Tuning a minibinder against a single-stranded DNA-binding protein

The target, a single-stranded DNA-binding protein from unclassified Pelagibacteraceae: MAGSVNKVILLGNLGKDPDIRATTAGSRLASFSIATSTKYRNKDTQQLEDKTEWHRVVVFNDKLADICEKYLRKGSKIYIEGQLQTRKWTDNNGVDKYTTEVVIPNYSGVLTMLDTRSQSSVSDENNSNQLDSAADEAMGGSETSTAEQLDDDIPF

The starting design, an 87-residue minibinder: DIRRYIYRVEMLLEILAEEDLEEDEDAAFWLWYLLNALERAVKAGLSREKLERYERYFRENIGRRLPPKYGYILKRFEEFFEKARAQ

The predicted pose of the binder on its target:
């Protein structure tokens, strides 16, 4: 029987574009930081304040790292599942330091994009509506292409 | 599991061997990560043959190219390999 659980779940926003590294063979890894925030009431001021924590994430899962490279940017909102790992290092002065980070290992883990897909879906449904109502000249198999041309001014 | 650490070691060796270590803002981060992965691999039972192969690859492709500012990190790699060989 396994005697422990090491599972971390984070939902938050990237602080900057992910650092992507690739081998000559094309395998990828990624590193980034996620911000998570909670609100609390400051006892002295009685105002709601944000408490933000930053979590360093390293992605060794090749498929998920590829997603990071293709789709994640500063501010992207994501959900991840990984595990804690603490490693030792030494600074210039010879002082040992410990860093704890979240690792998404090469055989498992979860990374789900939360904001770009939803916006895309809304846009797609709107375009679908237009295509349906335009039926027959209407029924051009290239309505998606036509919608793109007509929607040049759609903001993103 | 030793396989995950071997994977990490081999990836990072290849990546760092090709990087411009003087210009890479995150080079130290990945160097320390490589050392940690090596340490975990040895604790998990890495064969002496693989350890020697990784040491040779590191010296020839990474250690030789490290800028002077990373000399303190190189020293820790040298200490690691020396200690691991003695075990």
């Amino acid at each position: 029987m396994a005697g422990s659980v090491n599972k971390v779940i984070l939902l938050g926003n990237l602080g900057k574009d992910p650092d992507i590294r690739a081998t000559t063979a094309g395998s990828r890894l990624a590193s980034f930081s996620i911000a998570t925030s909670t609100k609390y009431r400051n006892k002295d001021t009685q105002q709601l304040e944000d408490k933000t924590e930053w979590h360093r994430v390293v992605v060794f899962n090749d498929k998920l790292a590829d997603i990071c490279e293709k789709y994640l940017r500063k501010g992207s909102k994501i959900y991840i599942e990984g595990q804690l790992q603490t490693r030792k290092w030494t600074d210039n002065n010879g002082v040992d330091k410990y860093t704890t980070e979240v690792v998404i290992p090469n055989y498992s883990g979860v990374l789900t994009m939360l904001d770009t897909r939803s916006q895309s879906s809304v846009s797609d449904e709107n375009n679908s509506n237009q295509l349906d109502s335009a039926a027959d000249e209407a029924m051009g198999g290239s309505e998606t292409s036509t919608a793109e041309q007509l929607d040049d001014d759609i903001p993103f | 599991d030793i396989r995950r650490y071997i994977y990490r070691v081999e990836m990072l060796l290849e990546i760092l061997a090709e990087e411009d270590l003087e210009e890479d803002e995150d080079a130290a981060f990945w160097l320390w990560y490589l050392l940690n992965a090596l340490e975990r691999a040895v604790k998990a039972g890495l064969s002496r043959e693989k350890l020697e192969r990784y040491e040779r690859y590191f010296r020839e492709n990474i250690g030789r190219r490290l800028p002077p500012k990373y000399g303190y990190i190189l020293k820790r790699f040298e200490e690691f390999f020396e200690k691991a060989r003695a075990q």

The site is mostly strands and their connecting loops. It mixes charged target residues (D19, R21, R56, R87, D96, E101) with greasy ones (L29, V58, F60, W89), and the binder meets it mainly with helices 1, 2 and 4. All structures and binding effects here come from computation, not experiment. Swaps are always in the binder, and each mutant is built on and compared with the best design so far.

Problem: Y7 rests against target N106, and E19, in a loop, forms a salt bridge with target R21. What happens with Y7→F and E19→R?

Solution: Predicted affinity is much lower. F7 keeps its contact, but R19 puts a positive charge beside target R21. That repulsion is the likelier cause.

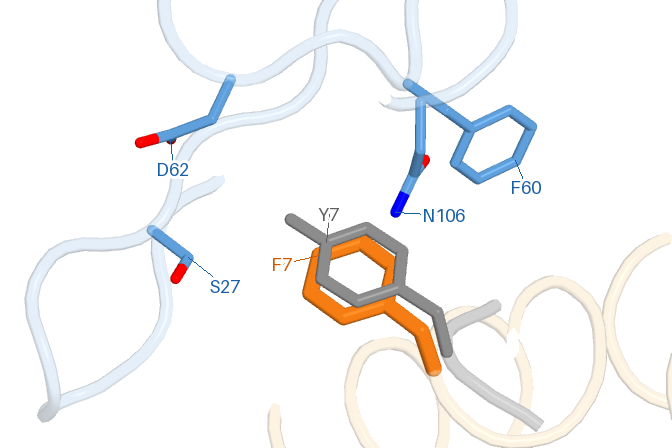
Y7→F near target S27, F60, D62 and N106, with the old side chain gray, the new one orange and target residues blue. Throughout, dashed lines are the polar contacts of just the one model drawn; only those that persist from model to model count as bonds in the text.

Problem: W32 lies against target W89 and T90, Y72 against target D91 and N92, and K69 has no lasting contact. How do W32→Y, K69→E and Y72→P fare?

Solution: This is a far poorer predicted binder. Y32 still meets target W89 and hydrogen-bonds to the T90 backbone, but neither E69 nor P72 engages the target. Proline may also disturb helix 4.

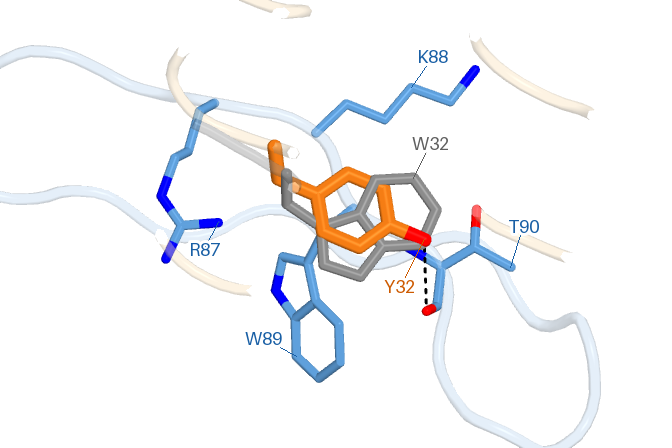
W32→Y beside target R87, K88, W89 and T90.

Problem: R3 only grazes target Y107, while Y72 leans on target D91 and N92. What about R3→W with Y72→F?

Solution: Predicted binding is weaker. W3 finds no partner, and F72 just brushes target T90 and N92. This polar patch may prefer a ring with a polar group.

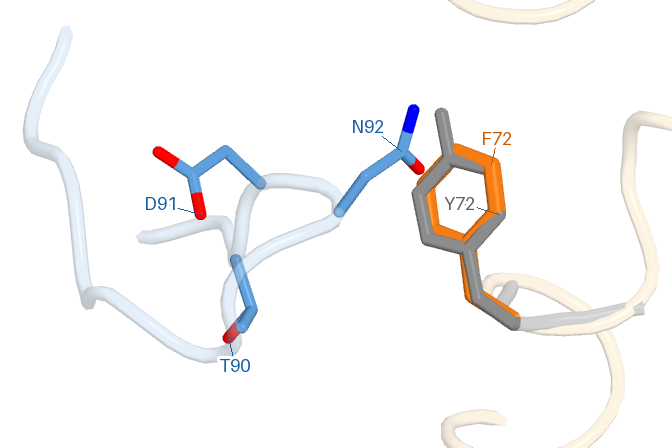
Y72→F near target T90, D91 and N92.

Problem: R8 touches target F60 and hydrogen-bonds to Q85. D26 pairs with target R21 but sits near the like-charged D19, and N36 touches target R87. What do R8→Q, D26→M and N36→D do?

Solution: Predicted affinity is about the same, so the starting design stays. Q8 loses the bond to target Q85, while D36 makes one. M26 lies against target D19, shedding both the repulsion and the salt bridge. Gains and losses may cancel.

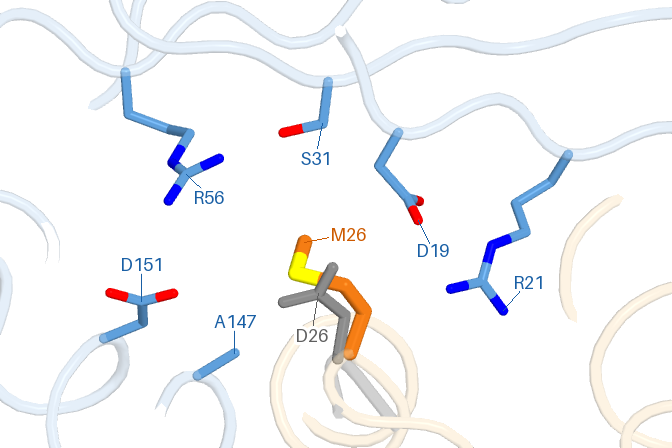
D26→M near target D19, R21, S31 and R56, with the old binder overlaid on the new pose.

Problem: Y33 contacts target V58, F60, R87 and E101, and hydrogen-bonds to Q85 and E101. R3 skims target Y107, and D26 sits by target D19 and R21. What follows from R3→K, D26→T and Y33→G?

Solution: The swaps are predicted to weaken binding greatly. K3 has no stable contact and T26 hydrogen-bonds to target R21, while G33 hardly reaches target R87. Losing the tyrosine probably leaves a hole in the interface, and glycine also favors helices poorly.

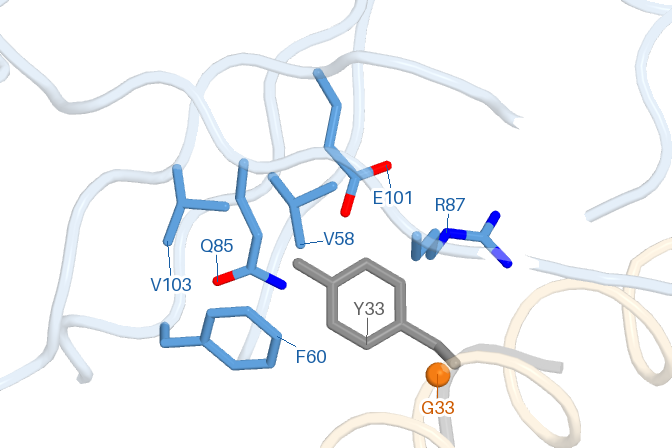
Y33→G among target V58, F60, Q85, R87, E101 and V103.

Problem: E19 pairs with target R21, and R76 has a hydrogen bond to target T90 and a salt bridge to D96. How does E19→Q with R76→L compare?

Solution: Predicted affinity is lower. Q19 only skims target R21, and L76 only skims target T90. Both salt bridges go at once, so this mutant cannot say which matters more.

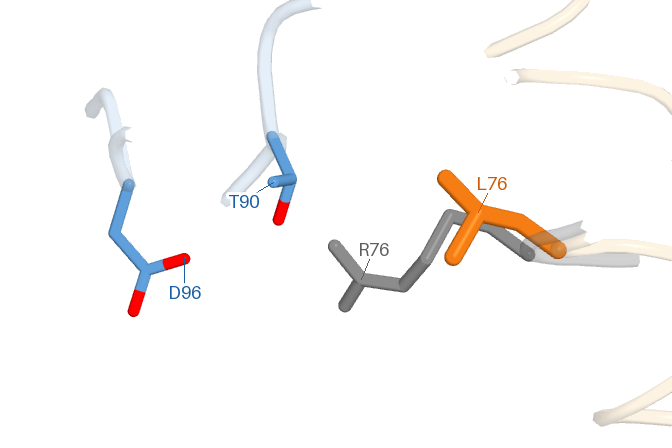
R76→L near target T90 and D96.

Problem: L12 grazes target L29, F29 lies against target R56, V58 and R87, and R76 bonds to target T90 and D96. What comes of L12→Y, F29→E and R76→F?

Solution: Predicted binding is much weaker. Y12 reaches target F60, and E29 forms salt bridges with target R56 and R87. However, E29 leaves target V58, F76 touches T90 without the old bonds, and helix 1 loses some packing. The new charge pairs apparently cannot cover these losses.

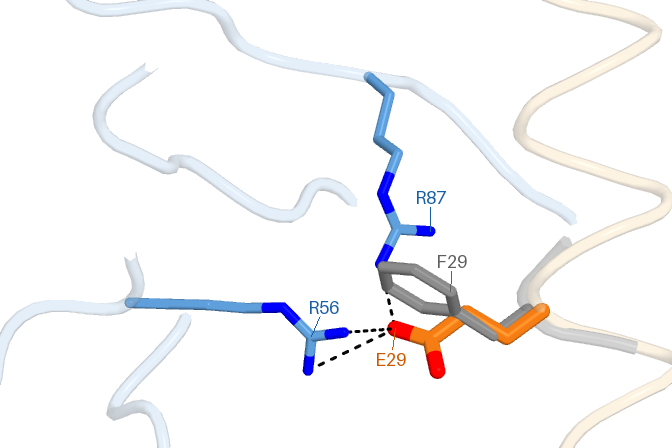
F29→E beside target R56 and R87, with the old binder overlaid on the new pose.

Problem: R4 hydrogen-bonds to target Q83, A28 has no regular partner, and Y72 rests on target D91 and N92. What is the effect of R4→E, A28→Q and Y72→H?

Solution: Predicted affinity is higher, and this becomes the best design so far. E4 settles against target P105, N106 and Y107, hydrogen-bonding to the N106 backbone. H72 bonds to target N92 and the T90 backbone, while Q28 stays uninvolved. Either new foothold could help, even though Y33 loses its bond to target Q85.

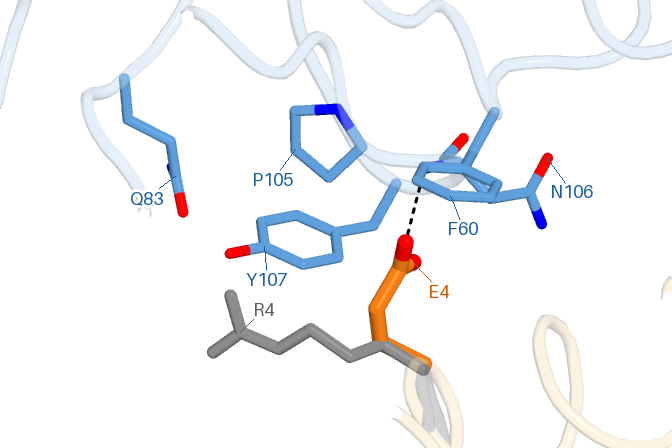
R4→E near target Q83, P105, N106 and Y107.

Problem: E14 touches target T23 and bonds to the T24 backbone. I15 sits against target R21, A22, T23 and L29, and W32 against target W89 and T90. How do E14→Y, I15→T and W32→V perform?

Solution: The mutant is a much poorer predicted binder. Y14 loses the backbone bond, T15 loses target L29, and V32 loses target T90. Nearby, R76 gives up its salt bridge. Shrinking two hydrophobic side chains plausibly loosens the fit.

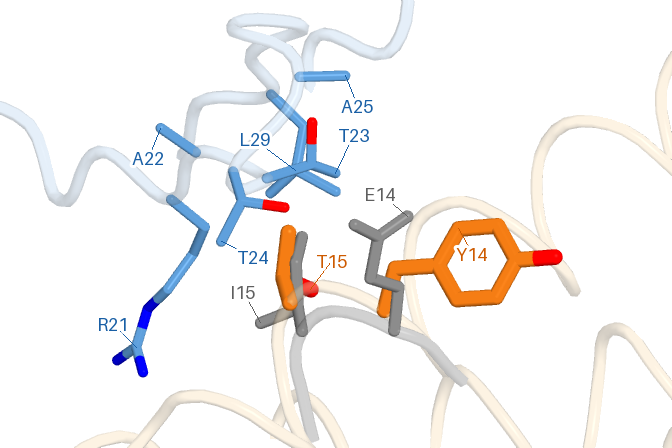
E14→Y and I15→T near target R21, A22, T23, T24 and L29.

Problem: E4 holds the target loop from P105 to Y107, L12 now touches target L29, and F29 covers target R56, V58 and R87. Where do E4→F, L12→F and F29→L lead?

Solution: Predicted affinity is far lower. F4 loses target P105 and the backbone bond, and the binder's L29 retains only target R87. F12 adds target F60, but M11 loses packing, as it did with Y12. A ring at 12 may displace helix 1, though both such mutants also replace F29.

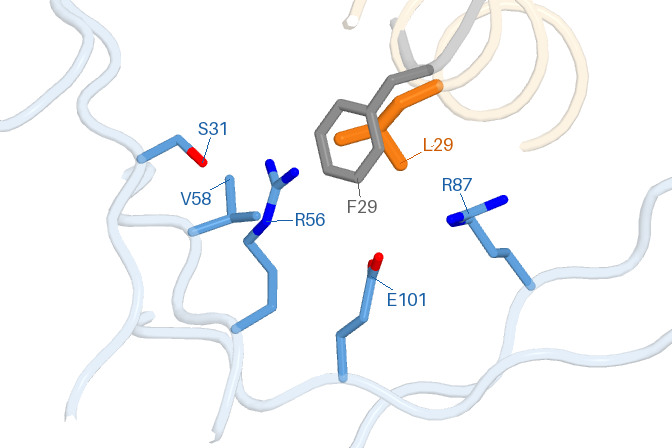
F29→L near target S31, R56, V58, R87 and E101.

Problem: R8 contacts target F60 and Q85, and R76 bonds to target T90 and D96. What about R8→K and R76→Q?

Solution: The pair is predicted to weaken binding sharply. K8 keeps the arginine's contacts, whereas Q76 merely touches target T90. The lost bonds at 76 are a likely cause, although E4, M11 and L12 also lose some packing.

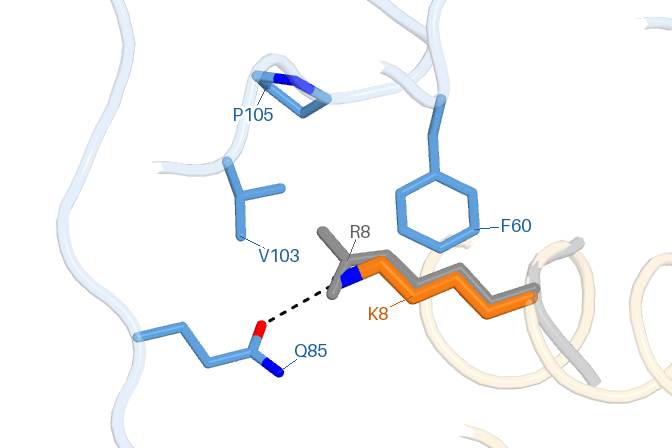
R8→K near target F60, Q85, V103 and P105.

Problem: E18 and K43 make no consistent target contact, and H72 hydrogen-bonds to target T90 and N92. What do E18→Q, K43→E and H72→Y bring?

Solution: Predicted binding is essentially unchanged, and the mutant is not kept. Q18 bonds to target T24, E43 stays free, and Y72 returns to lying on target D91 and N92. Histidine's bonds seem dispensable, unless Q18 compensates for them.

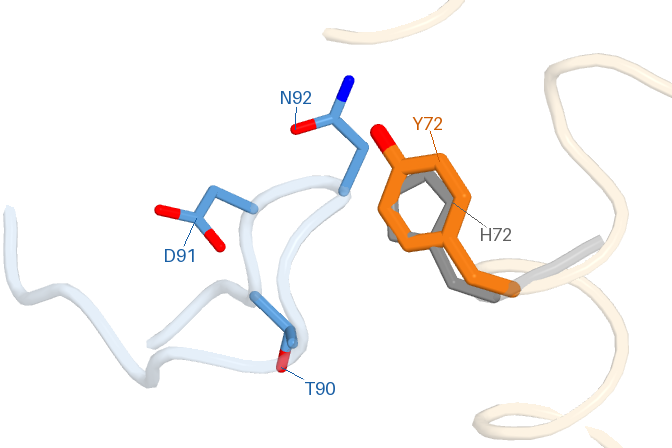
H72→Y beside target T90, D91 and N92.

Problem: E19 and D26 both form salt bridges with target R21, and D26 is close to target D19. What happens with E19→A and D26→M?

Solution: This is a better predicted binder, and it takes over as the best design so far. A19 has no lasting contact, and M26 lies against target D19. F29 gains target S31, and W30 gains target A30. Relieving the repulsion may let helix 2 seat more snugly while D24 still pairs with target R21. Yet M26 brought no net gain alongside Q8 and D36, so it cannot take sole credit.

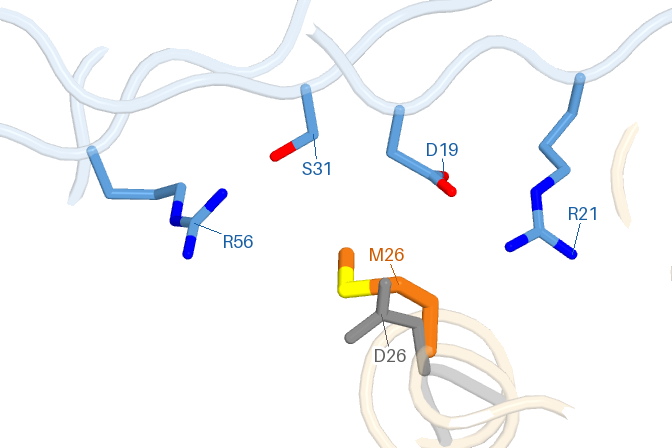
D26→M near target D19, R21, S31 and R56.

Problem: E4 bonds to the target N106 backbone, and Y33 spans target V58, F60, R87 and E101. R40 touches target Q85 and bonds to the T86 backbone. How do E4→R, Y33→R and R40→K fare?

Solution: Predicted binding is far weaker. No reliable bound arrangement emerges, so contacts cannot explain the drop.

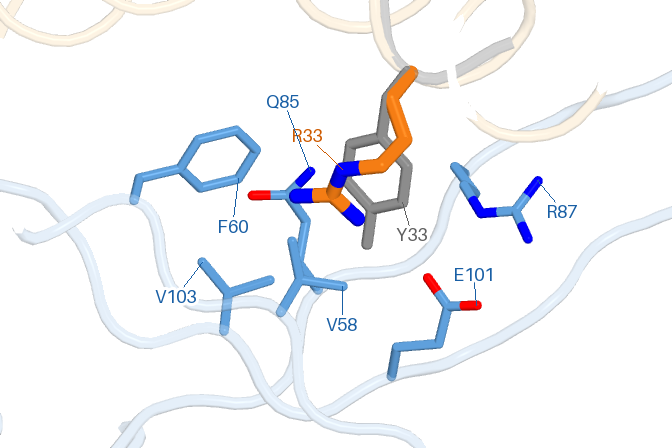
Y33→R near target V58, F60, R87 and E101, with the mutant overlaid on the earlier design's pose.

Problem: Y33 bonds to target E101, R40 to the target T86 backbone, and R76 to target T90 and D96. What results from Y33→R, R40→T and R76→H?

Solution: Predicted affinity is much lower. R33 pairs with target E101 but loses F60 and sits near the like-charged R87. T40 disengages, H76 keeps target T90 but not D96, and F29 loses much of its packing. Arginine seems a poor substitute for the ring at 33, though all three swaps could contribute.

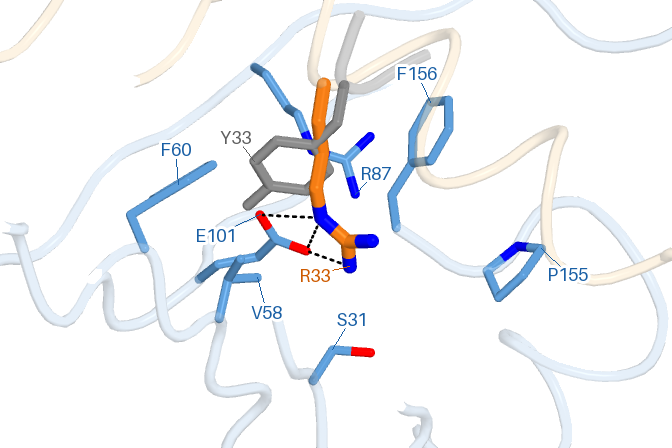
Y33→R among target V58, F60, R87 and E101.

Problem: E4 rests on target P105, N106 and Y107, E14 on target T23, and R40 on target Q85 with a bond to the T86 backbone. What do E4→K, E14→D and R40→L do?

Solution: The swaps are predicted to weaken binding. D14 gains hydrogen bonds to target T24, but K4 retains only target N106, and L40 scarcely meets target Q85. The backbone bonds lost at 4 and 40 probably outweigh the gain.

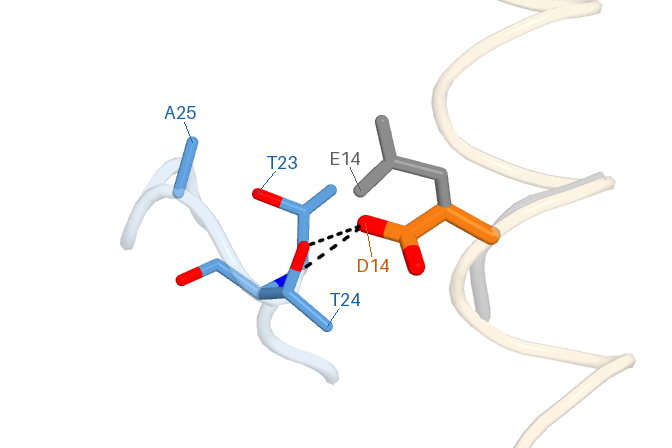
E14→D beside target T23, T24 and A25.

The overall best design carries R4→E, E19→A, D26→M, A28→Q and Y72→H. It is a far better predicted binder than the start, with a confidently modelled interface.

Its sequence: DIREYIYRVEMLLEILAEADLEEDEMAQFWLWYLLNALERAVKAGLSREKLERYERYFRENIGRRLPPKYGHILKRFEEFFEKARAQ

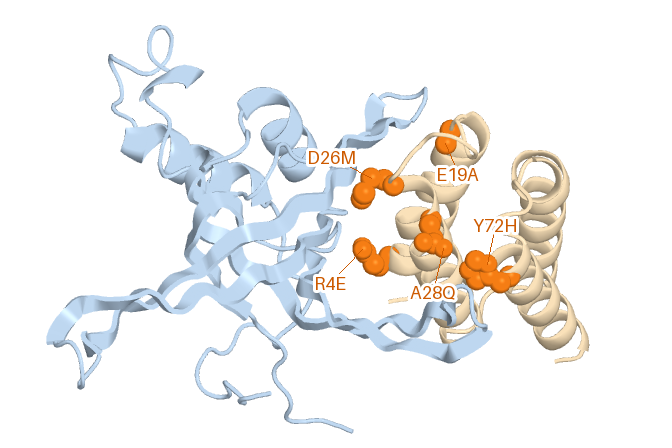
The final complex, with the target pale blue, the binder pale orange and the side chains that differ from the start as orange spheres.

What does this target want? Since swaps always come in groups, each preference is an inference. The predictions favor an aromatic core on helix 2: F29, W30 and Y33 around target V58, and W32 against target W89. On helix 1, they favor hydrophobic M11, L12 and I15 around target L29.

Around that core, the favored design uses polar anchors: E4 at the target N106 backbone, R8 at Q85, D24 at R21, R40 at the T86 backbone, and R76 at T90 and D96. Histidine or tyrosine suits position 72. Small A19 together with uncharged M26 is favored over the original acidic pair.

The predictions argue against a positive charge at 19 or 33, proline at 72, bulky rings at 12, smaller side chains at 15, 29, 32 or 33, and replacing R40 or R76. Against this target, a new salt bridge does not appear to make up for lost aromatic packing.